The target is the adaptor protein ClpS core domain-containing protein from Chamaesiphon.

Target sequence: MSVETIEQRSTSRKLAPNYRVLLHNDDFNSMEHVVQVLMTNIPHMSETKAISVMMEAHQNEMALVIVCNQEHAEHYCDVLKSHGLTSTIEPAE

Starting antibody Fv, with heavy (HC) and light (LC) chains each numbered sequentially: VH: QVQLVQSGAEVKKPGSSVKVSCKASGGTSTSKGFSWVRQAPGQGLEWMGWIRLSDDYTNYAQKFQGRVIITADESSNTAYMELNSLKSEDTAVYYCAKFRRRRRSRRRRDNIRPLEIWGQGTMVTVSS VL: DIVLTQTPLSLPVSLGDQASISCRSSQSLLTLMGNNALHWYLQKPGQSPKLLIYKASNRASGVPDRFSGSGSGTDFTLKISRVEAEDLGVYFCSQNLNGITYTFGAGTKLELK

This is the structural model for those sequences.
């Protein structure tokens, strides 16, 4: 295990506090629309993962979409809202 | 039951604007959204846009983007559709419509619902 | 936009005939829950559209059982087993696959021969 590897992980965690982007259930958007918006706008969002996130929000009122730095979390939240979805962010820690 | 009552017919000149109102009454179990649909004489139905009353989120058909403004007053359960820069081809009957709100249920269901509740329509005639 | 193509555009009938109207979608309307986001309306002269069938095959409240809908994916059919005078008018199919936005077919006029 190299010192460089450990420092990289530690530095990344200290420099930018992470935020959770949350998807909330709503009574309007179809499941198909939610899945399409997630896949199109959230990085690394496969169809299988998008369906899982959508189903969790549908069944449990809320689901985690992604964890990222605050600037990106605000952007993703705004993009989800711009497509009619209900989204919030919260600190991960 | 739920009724959608629209404002009366209007005659407008090209280049002007029209604002049609739609008030929902007679029940509390309707969805919190209003769609607007128009129909030119002898023609088909054309969805124009939608507003969600809880947060005023709007979605407009691309054809009307930039000319249509849909607003709402949640306290009076009334939606408004304003169409700007009117042309003769905007002569049509304008409808508001809603889908029904589901009763709260322990089972989750998809949100695919038809436009079931329609206003009586408002004729807008654009002529010089 | 999802395009709905209705055929025929005009359907002349005699009372008592069976009528069949087709709606074809430019893309699949089958949802993850196994429903189809396709609906049928009747519009009589001077009236607002009235919902007949929702999610391809479910009759709306008060709609007679002579109306039936079928199909899945891209191809849908509305059938009237025995046309009555009150059934005359223009039939539209409509879709809302994303739950909020709608498109409509051009309509099929059901009229007496």
């Amino acid at each position: 295990m190299s010192v460089e590897t450990i420092e990289q992980r530690s530095t990344s965690r200290k420099l930018a506090p992470n935020y959770r982007v949350l998807l909330h259930n709503d009574d309007f958007n179809s499941m198909e629309h939610v899945v399409q918006v997630l896949m199109t706008n959230i990085p690394h969002m496969s169809e299988t993962k998008a369906i899982s996130v959508m189903m969790e929000a549908h069944q449990n009122e809320m689901a985690l979409v992604i964890v990222c730095n605050q600037e990106h979390a605000e952007h993703y939240c705004d993009v989800l809202k711009s497509h009619g979805l209900t989204s919030t962010i919260e600190p991960a820690e | 039951q739920v009724q959608l009552v629209q404002s009366g017919a209007e005659v407008k000149k090209p280049g002007s604007s029209v604002k049609v109102s739609c008030k929902a009454s007679g029940g509390t179990s309707t969805s919190k959204g209003f769609s607007w649909v128009r129909q030119a004489p002898g023609q088909g139905l054309e969805w124009m846009g939608w507003i969600r009353l809880s947060d005023d989120y709007t979605n407009y058909a691309q054809k009307f983007q930039g000319r249509v403004i849909i607003t709402a007053d949640e306290s009076s359960n009334t939606a408004y559709m304003e169409l700007n820069s009117l042309k003769s081809e905007d002569t049509a009957v304008y409808y508001c419509a809603k889908f029904r709100r589901r009763r709260r249920s322990r089972r989750r269901r998809d949100n695919i619902r038809p436009l079931e509740i329609w206003g009586q329509g408002t004729m807008v005639t654009v002529s010089s | 936009d999802i395009v709905l193509t209705q055929t025929p555009l005009s359907l002349p009938v005699s009372l008592g005939d069976q009528a069949s109207i087709s709606c074809r979608s430019s893309q699949s309307l089958l949802t993850l829950m196994g429903n189809n986001a396709l609906h049928w309306y009747l519009q009589k002269p001077g009236q607002s559209p009235k919902l007949l069938i929702y999610k391809a095959s479910n009759r709306a409240s008060g709609v007679p059982d002579r109306f039936s809908g079928s199909g899945s994916g891209t191809d849908f059919t509305l059938k009237i087993s025995r046309v009555e005078a009150e059934d005359l008018g223009v039939y539209f199919c409509s879709q809302n696959l994303n739950g909020i936005t709608y498109t409509f077919g051009a309509g099929t006029k059901l009229e007496l021969k």

All structures and outcomes here are computed predictions, untested by experiment.

The first mutant is HC K32A + HC R108Q + LC T31D. HC Lys32 grazes target Phe28, HC Arg108 contacts target His58 and forms a salt bridge with Glu61, and LC Thr31 rests against target Glu32. Computed binding goes down, so the starting design remains the incumbent, the best so far. HC Gln108 holds no steady contact and LC Asp31 puts like charge beside Glu32; either could contribute.

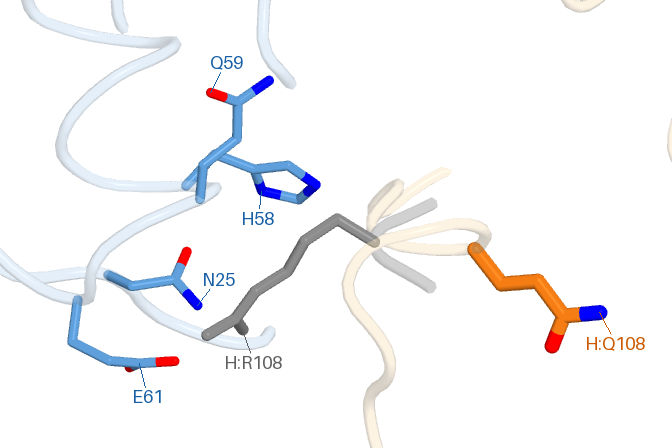
HC R108Q, with the old side chain gray, the new one orange, and target Asn25, His58, Gln59 and Glu61 blue. Only one of the repeated predictions is pictured each time, with dashes for its possible hydrogen bonds; only those that persist from model to model count as bonds in the text.

HC D110Y replaces an aspartate in CDR-H3 that only brushes target Met31. The predicted gain is large, and this mutant becomes the incumbent. The tyrosine lies against target Asn25, Asp26, Asn29, Ser30, Met31, Val34, Met54 and His58. Its hydroxyl hydrogen-bonds to the target's His24 backbone, and its main chain to Asp26 and His58. The ring probably fills a partly hydrophobic pocket that a short, charged side chain cannot use.

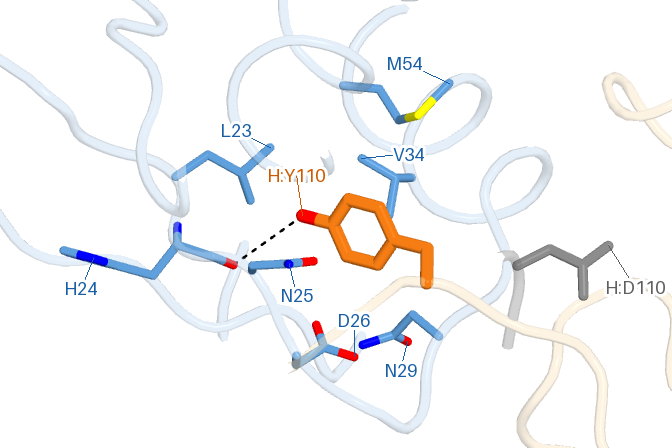
HC D110Y among target His24, Asp26, Val34 and Met54, with the old binder laid onto the new pose.

In HC R52Q + HC R108M + LC I100D, the outgoing HC Arg52 contacts target Phe28 and Gly84, HC Arg108 lines target Asn25 to Asp27 and pairs with Glu61, and LC Ile100 lightly touches the Phe28 region. Computed binding goes down sharply. No reliable complex emerges, so the cause cannot be read from contacts.

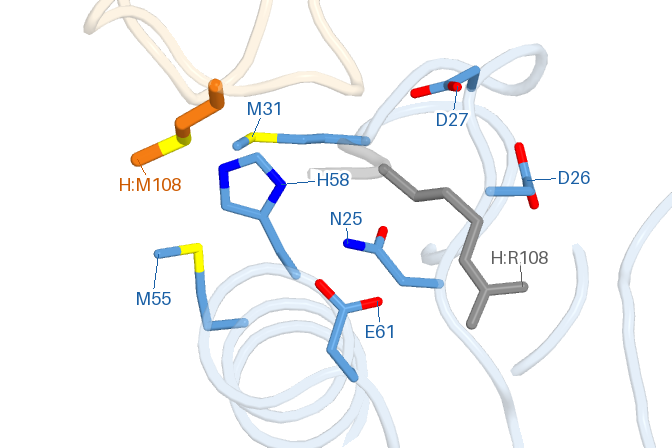
HC R108M laid onto the incumbent's pose, near target Asn25, Asp27 and Glu61.

Next comes HC Y57F + HC F99R + HC Y110D. HC Tyr57 sits against target His83 and Gly84, HC Phe99 against target Phe28, and HC Tyr110 in its pocket. The result is a large predicted loss. HC Phe57 keeps its packing and HC Arg99 bonds to the target's Asp27 backbone, but HC Asp110 leaves the pocket empty, making it the likeliest cause.

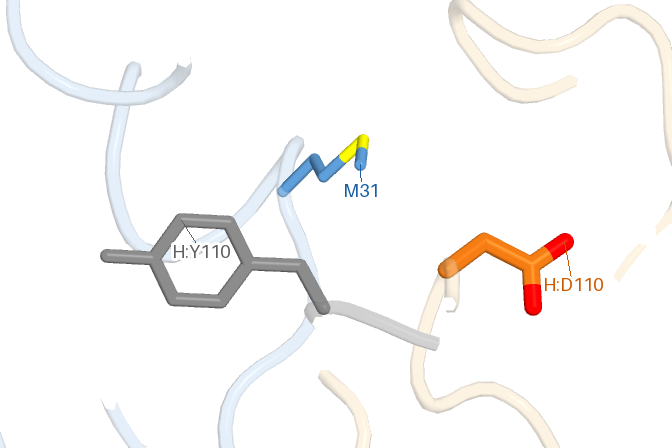
HC Y110D near target Met31, with the old binder laid onto the new pose.

HC Y110V alone exchanges the pocket tyrosine for a small, branched hydrophobe. Computed binding goes far down, and the complex cannot be placed with confidence. Hydrophobicity seems insufficient without a ring's reach.

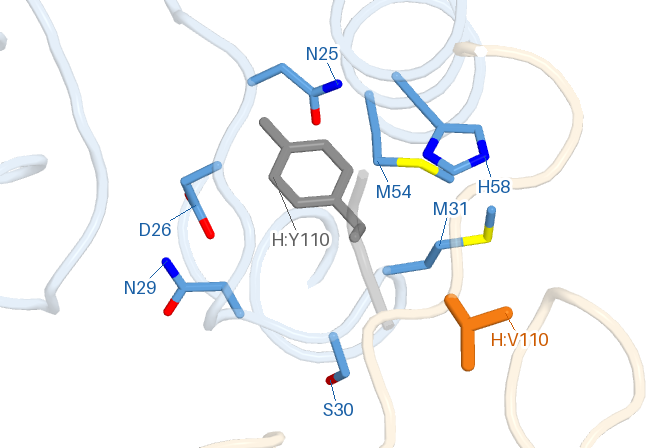
HC Y110V laid onto the incumbent's pose, near target Asp26, Met31, Met54 and His58.

HC Y110W swaps the same tyrosine for a larger aromatic. Computed binding is essentially unchanged, and the incumbent keeps tyrosine. Tryptophan covers the same pocket, also reaches target Leu23 and Ala57, and hydrogen-bonds to Asn25 and Asp26. The site apparently accepts either large ring bearing a hydrogen-bond donor.

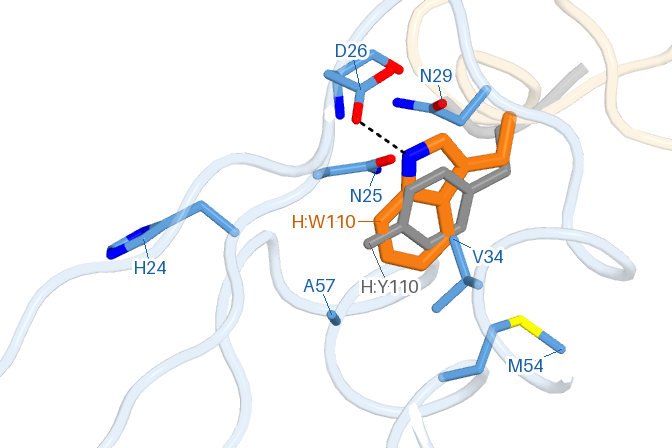
HC Y110W among target Asn25, Asp26, Val34, Met54 and Ala57.

HC F99Y + HC R108K + LC L32D alters the phenylalanine on target Phe28, the arginine along target Asn25 to Asp27, and a leucine against target Met31 and Glu32. A large predicted loss follows. HC Tyr99 retains Phe28, but HC Lys108 touches only His58, and LC Asp32 lies near target Glu32 and Glu47. Charge repulsion and lost loop contacts are both plausible causes.

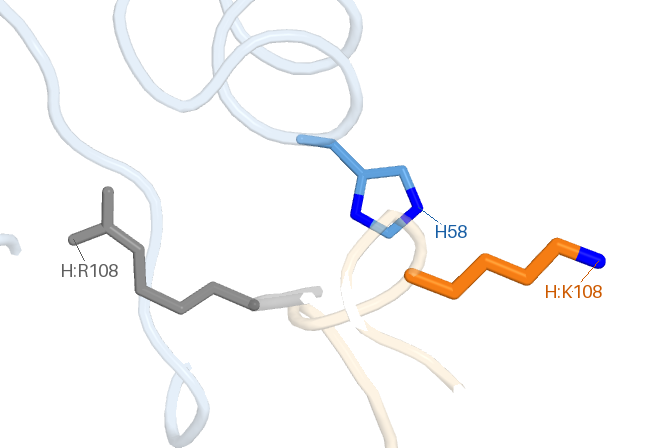
HC R108K near target His58, with the old binder laid onto the new pose.

HC F99R + HC R108I + LC L97Y changes the same two HC residues, plus a leucine that touches target Glu32 and bonds through its backbone to Ser30. Computed binding goes up, and all three substitutions enter the incumbent. HC Arg99 still lies on Phe28 and adds hydrogen bonds to the target backbone at Asp27 and Phe28. HC Ile108 keeps the loop contacts without the Glu61 salt bridge, while LC Tyr97 repeats leucine's contacts. The added bonds may help, though no substitution is isolated.

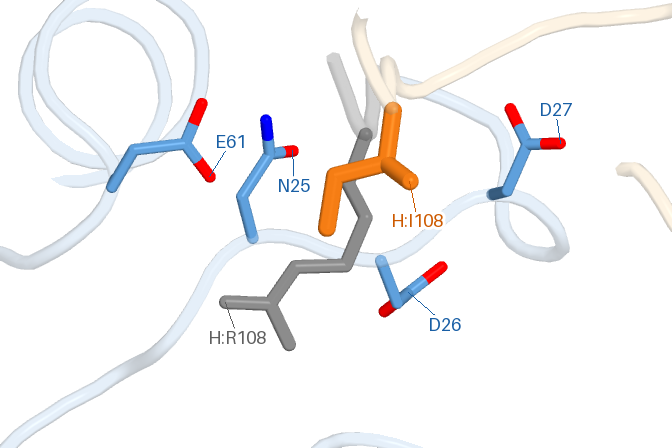
HC R108I beside target Asn25, Asp26, Asp27 and Glu61.

HC G33L adds a side chain to a CDR-H1 glycine that skims target Phe28. The predicted loss is large, with no dependable bound arrangement. Leucine may crowd Phe28 or distort the antibody loop, but there are no contacts to decide between these.

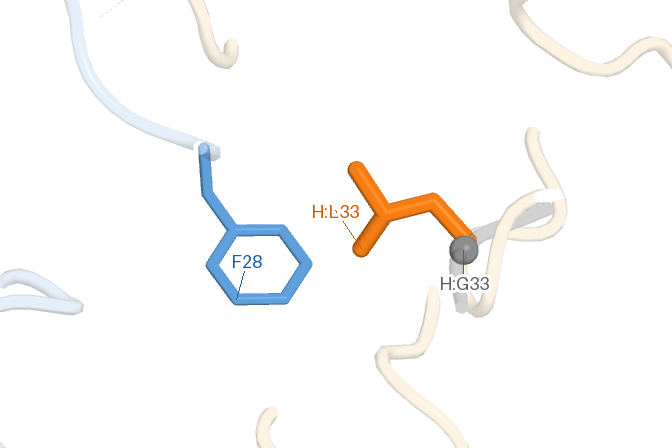
HC G33L beside target Phe28.

HC Y110D now removes the pocket tyrosine with no accompanying substitution. Computed binding goes down. Aspartate merely brushes target Ser30 and Met31, and neighboring HC Ile108 and HC Arg109 lose their backbone bonds to target Asn25 and Asp27. The ring therefore seems to position the surrounding loop as well as fill the pocket.

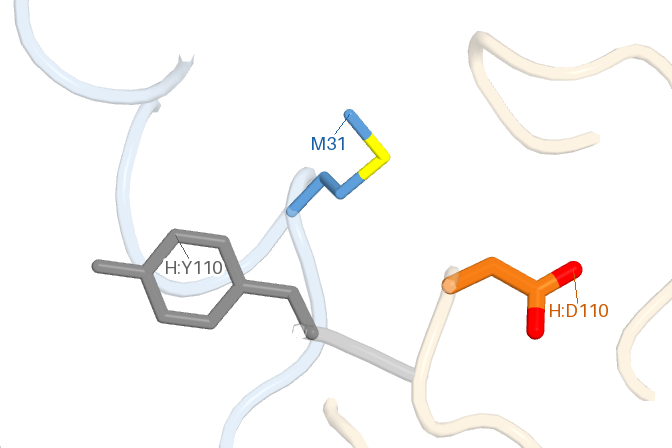
HC Y110D beside target Met31, with the old binder superimposed on the new pose.

HC Y57D + HC R109S + HC Y110G + LC I100Y replaces residues that contact, respectively, target Ser82 to Gly84, Asp27 and His58, the pocket, and Phe28. Computed binding goes down steeply, and the modelled complex is uncertain. Losing the pocket ring probably matters, although its share cannot be separated.

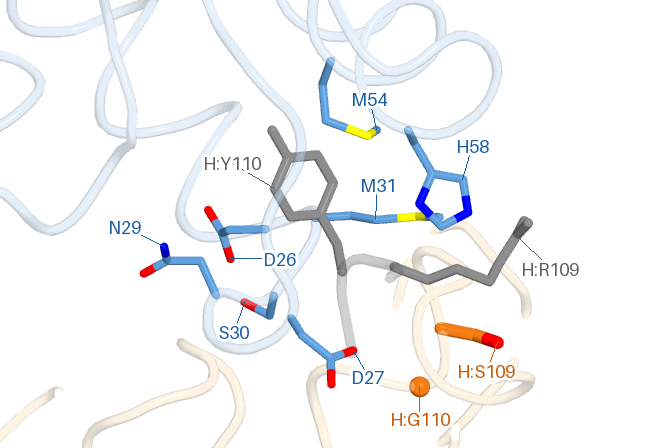
HC Y110G + HC R109S laid onto the incumbent's pose, near target Asp27, Met31, Met54 and His58.

In HC S29D + HC W50L + HC R101K + LC L32M, the original HC Ser29 and HC Arg101 have no stable target contact, HC Trp50 touches target Phe28, and LC Leu32 touches target Glu32 and Ile51. This brings a predicted gain, and all four are carried forward. HC Lys101 forms a salt bridge with target Asp27, and LC Met32 settles against target Met31, Glu32 and Met54. HC Asp29 and HC Leu50 make no lasting contact. The charge pair and flexible hydrophobic packing may together outweigh the missing tryptophan.

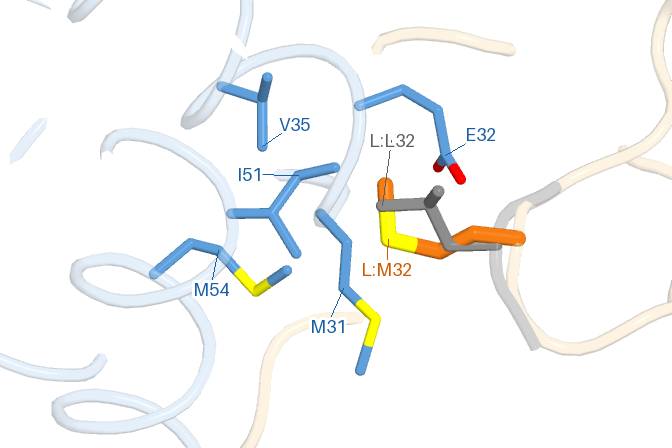
LC L32M among target Met31, Glu32, Val35, Ile51 and Met54.

Consider HC R107G + HC N111F + LC T31I. HC Arg107 hydrogen-bonds to the target backbone at Gln59, HC Asn111 does so at Asp27 and Asn29, and LC Thr31 touches target Glu32. Computed binding goes far down. LC Ile31 keeps its contact, but HC Gly107 has none and HC Phe111 only grazes target Phe28 and Asn29. The lost hydrogen bonds are a likely explanation.

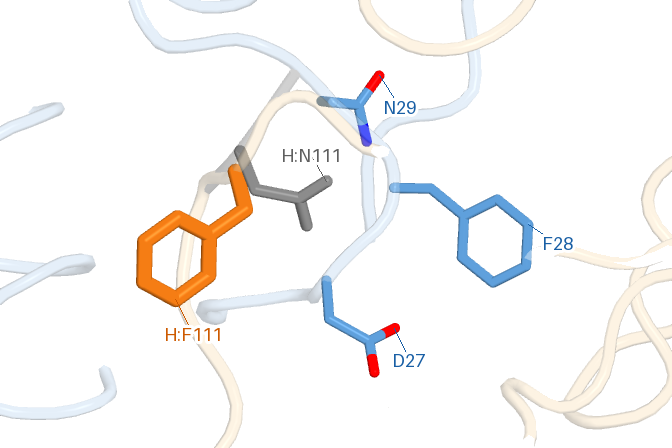
HC N111F beside target Asp27, Phe28 and Asn29.

HC R99Q + HC I108L + HC R109K + HC Y110I changes CDR-H3 residues that hold target Asn25 to Phe28, His58 and the pocket. There is a large predicted loss. HC Gln99 and HC Ile110 lack steady contacts, HC Leu108 shifts to His58, and HC Lys109 makes only glancing contact. Like valine, isoleucine may be a poor stand-in for a flat ring, though the other substitutions confound the comparison.

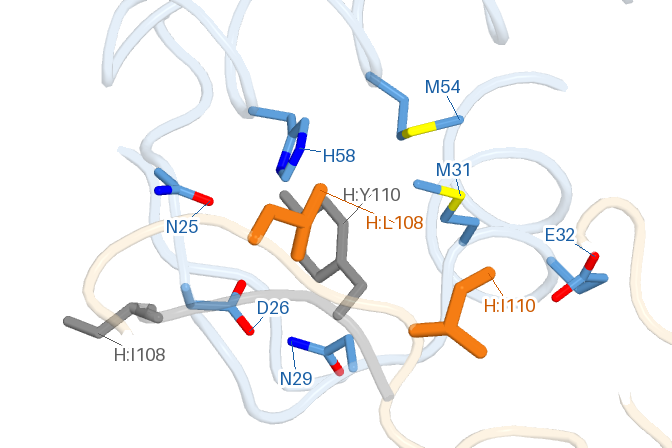
HC Y110I + HC I108L near target Asn25, Met31 and His58, with the old binder laid onto the new pose.

HC Y57F + HC Y110D + LC N98D + LC I100P replaces the tyrosines on target His83 and in the pocket, an asparagine contacting target Ser30 and His33, and an isoleucine on target Phe28 and Asn29. Computed binding goes down by a wide margin. HC Phe57 keeps its contacts and LC Pro100 retains Phe28, whereas HC Asp110 vacates the pocket and LC Asp98 loses the bonds to Ser30. The vacancy probably contributes, since that substitution is unfavorable alone.

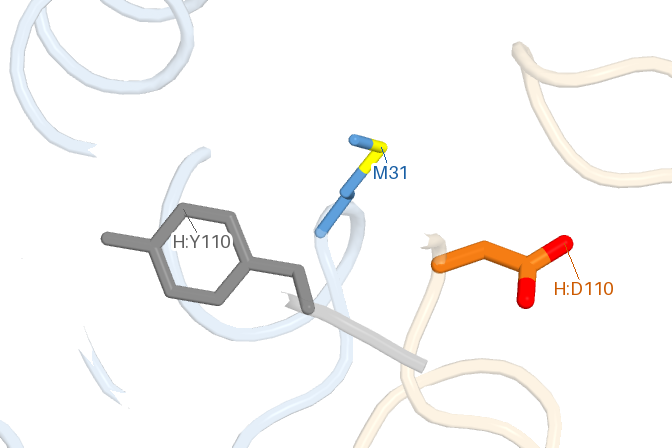
HC Y110D and target Met31, with the old binder overlaid on the new pose.

The best design overall is HC S29D + HC W50L + HC F99R + HC R101K + HC R108I + HC D110Y + LC L32M + LC L97Y. It shows a large predicted gain over the start and a confidently modelled interface.

Final sequence: VH: QVQLVQSGAEVKKPGSSVKVSCKASGGTDTSKGFSWVRQAPGQGLEWMGLIRLSDDYTNYAQKFQGRVIITADESSNTAYMELNSLKSEDTAVYYCAKRRKRRRSRRIRYNIRPLEIWGQGTMVTVSS VL: DIVLTQTPLSLPVSLGDQASISCRSSQSLLTMMGNNALHWYLQKPGQSPKLLIYKASNRASGVPDRFSGSGSGTDFTLKISRVEAEDLGVYFCSQNYNGITYTFGAGTKLELK

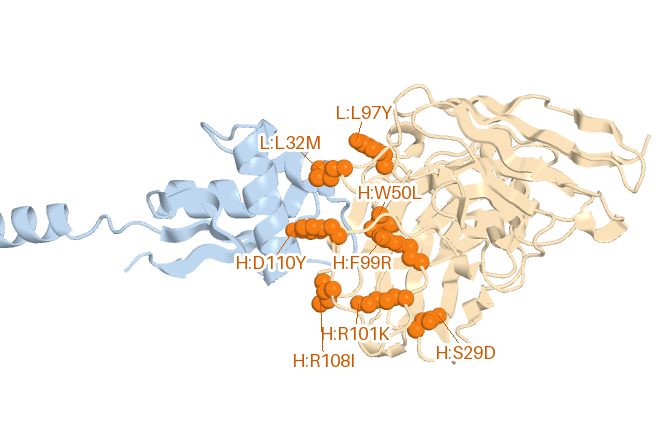
The final complex, with the target pale blue, the binder pale orange, and side chains that differ from the start as orange spheres.

Above all, the predictions favor tyrosine or tryptophan at HC 110, filling the pocket between the target's Asn25 to Ser30 loop and its helical residues Met31, Val34, Met54 and His58. Preferences around this anchor are less certain, because they rest on combined substitutions and modelled contacts. HC Ile108, HC Arg109, HC Asn111, LC Tyr97 and LC Asn98 hold that target loop with hydrogen bonds, largely from their backbones. Positive side chains at HC 101 and HC 113 pair with target Asp27, while arginines at HC 52 and HC 99 both cover target Phe28 and bond to the target backbone. An aromatic at HC 57 suits target His83 and Gly84, and a hydrophobic side chain at LC 32 suits the patch around target Met31.

The predictions disfavor small, aliphatic or acidic residues at HC 110 and added bulk at HC 33. More tentatively, they argue against acids at LC 31 or LC 32 beside target Glu32, and against giving up the hydrogen bonds of HC Arg107 and HC Asn111.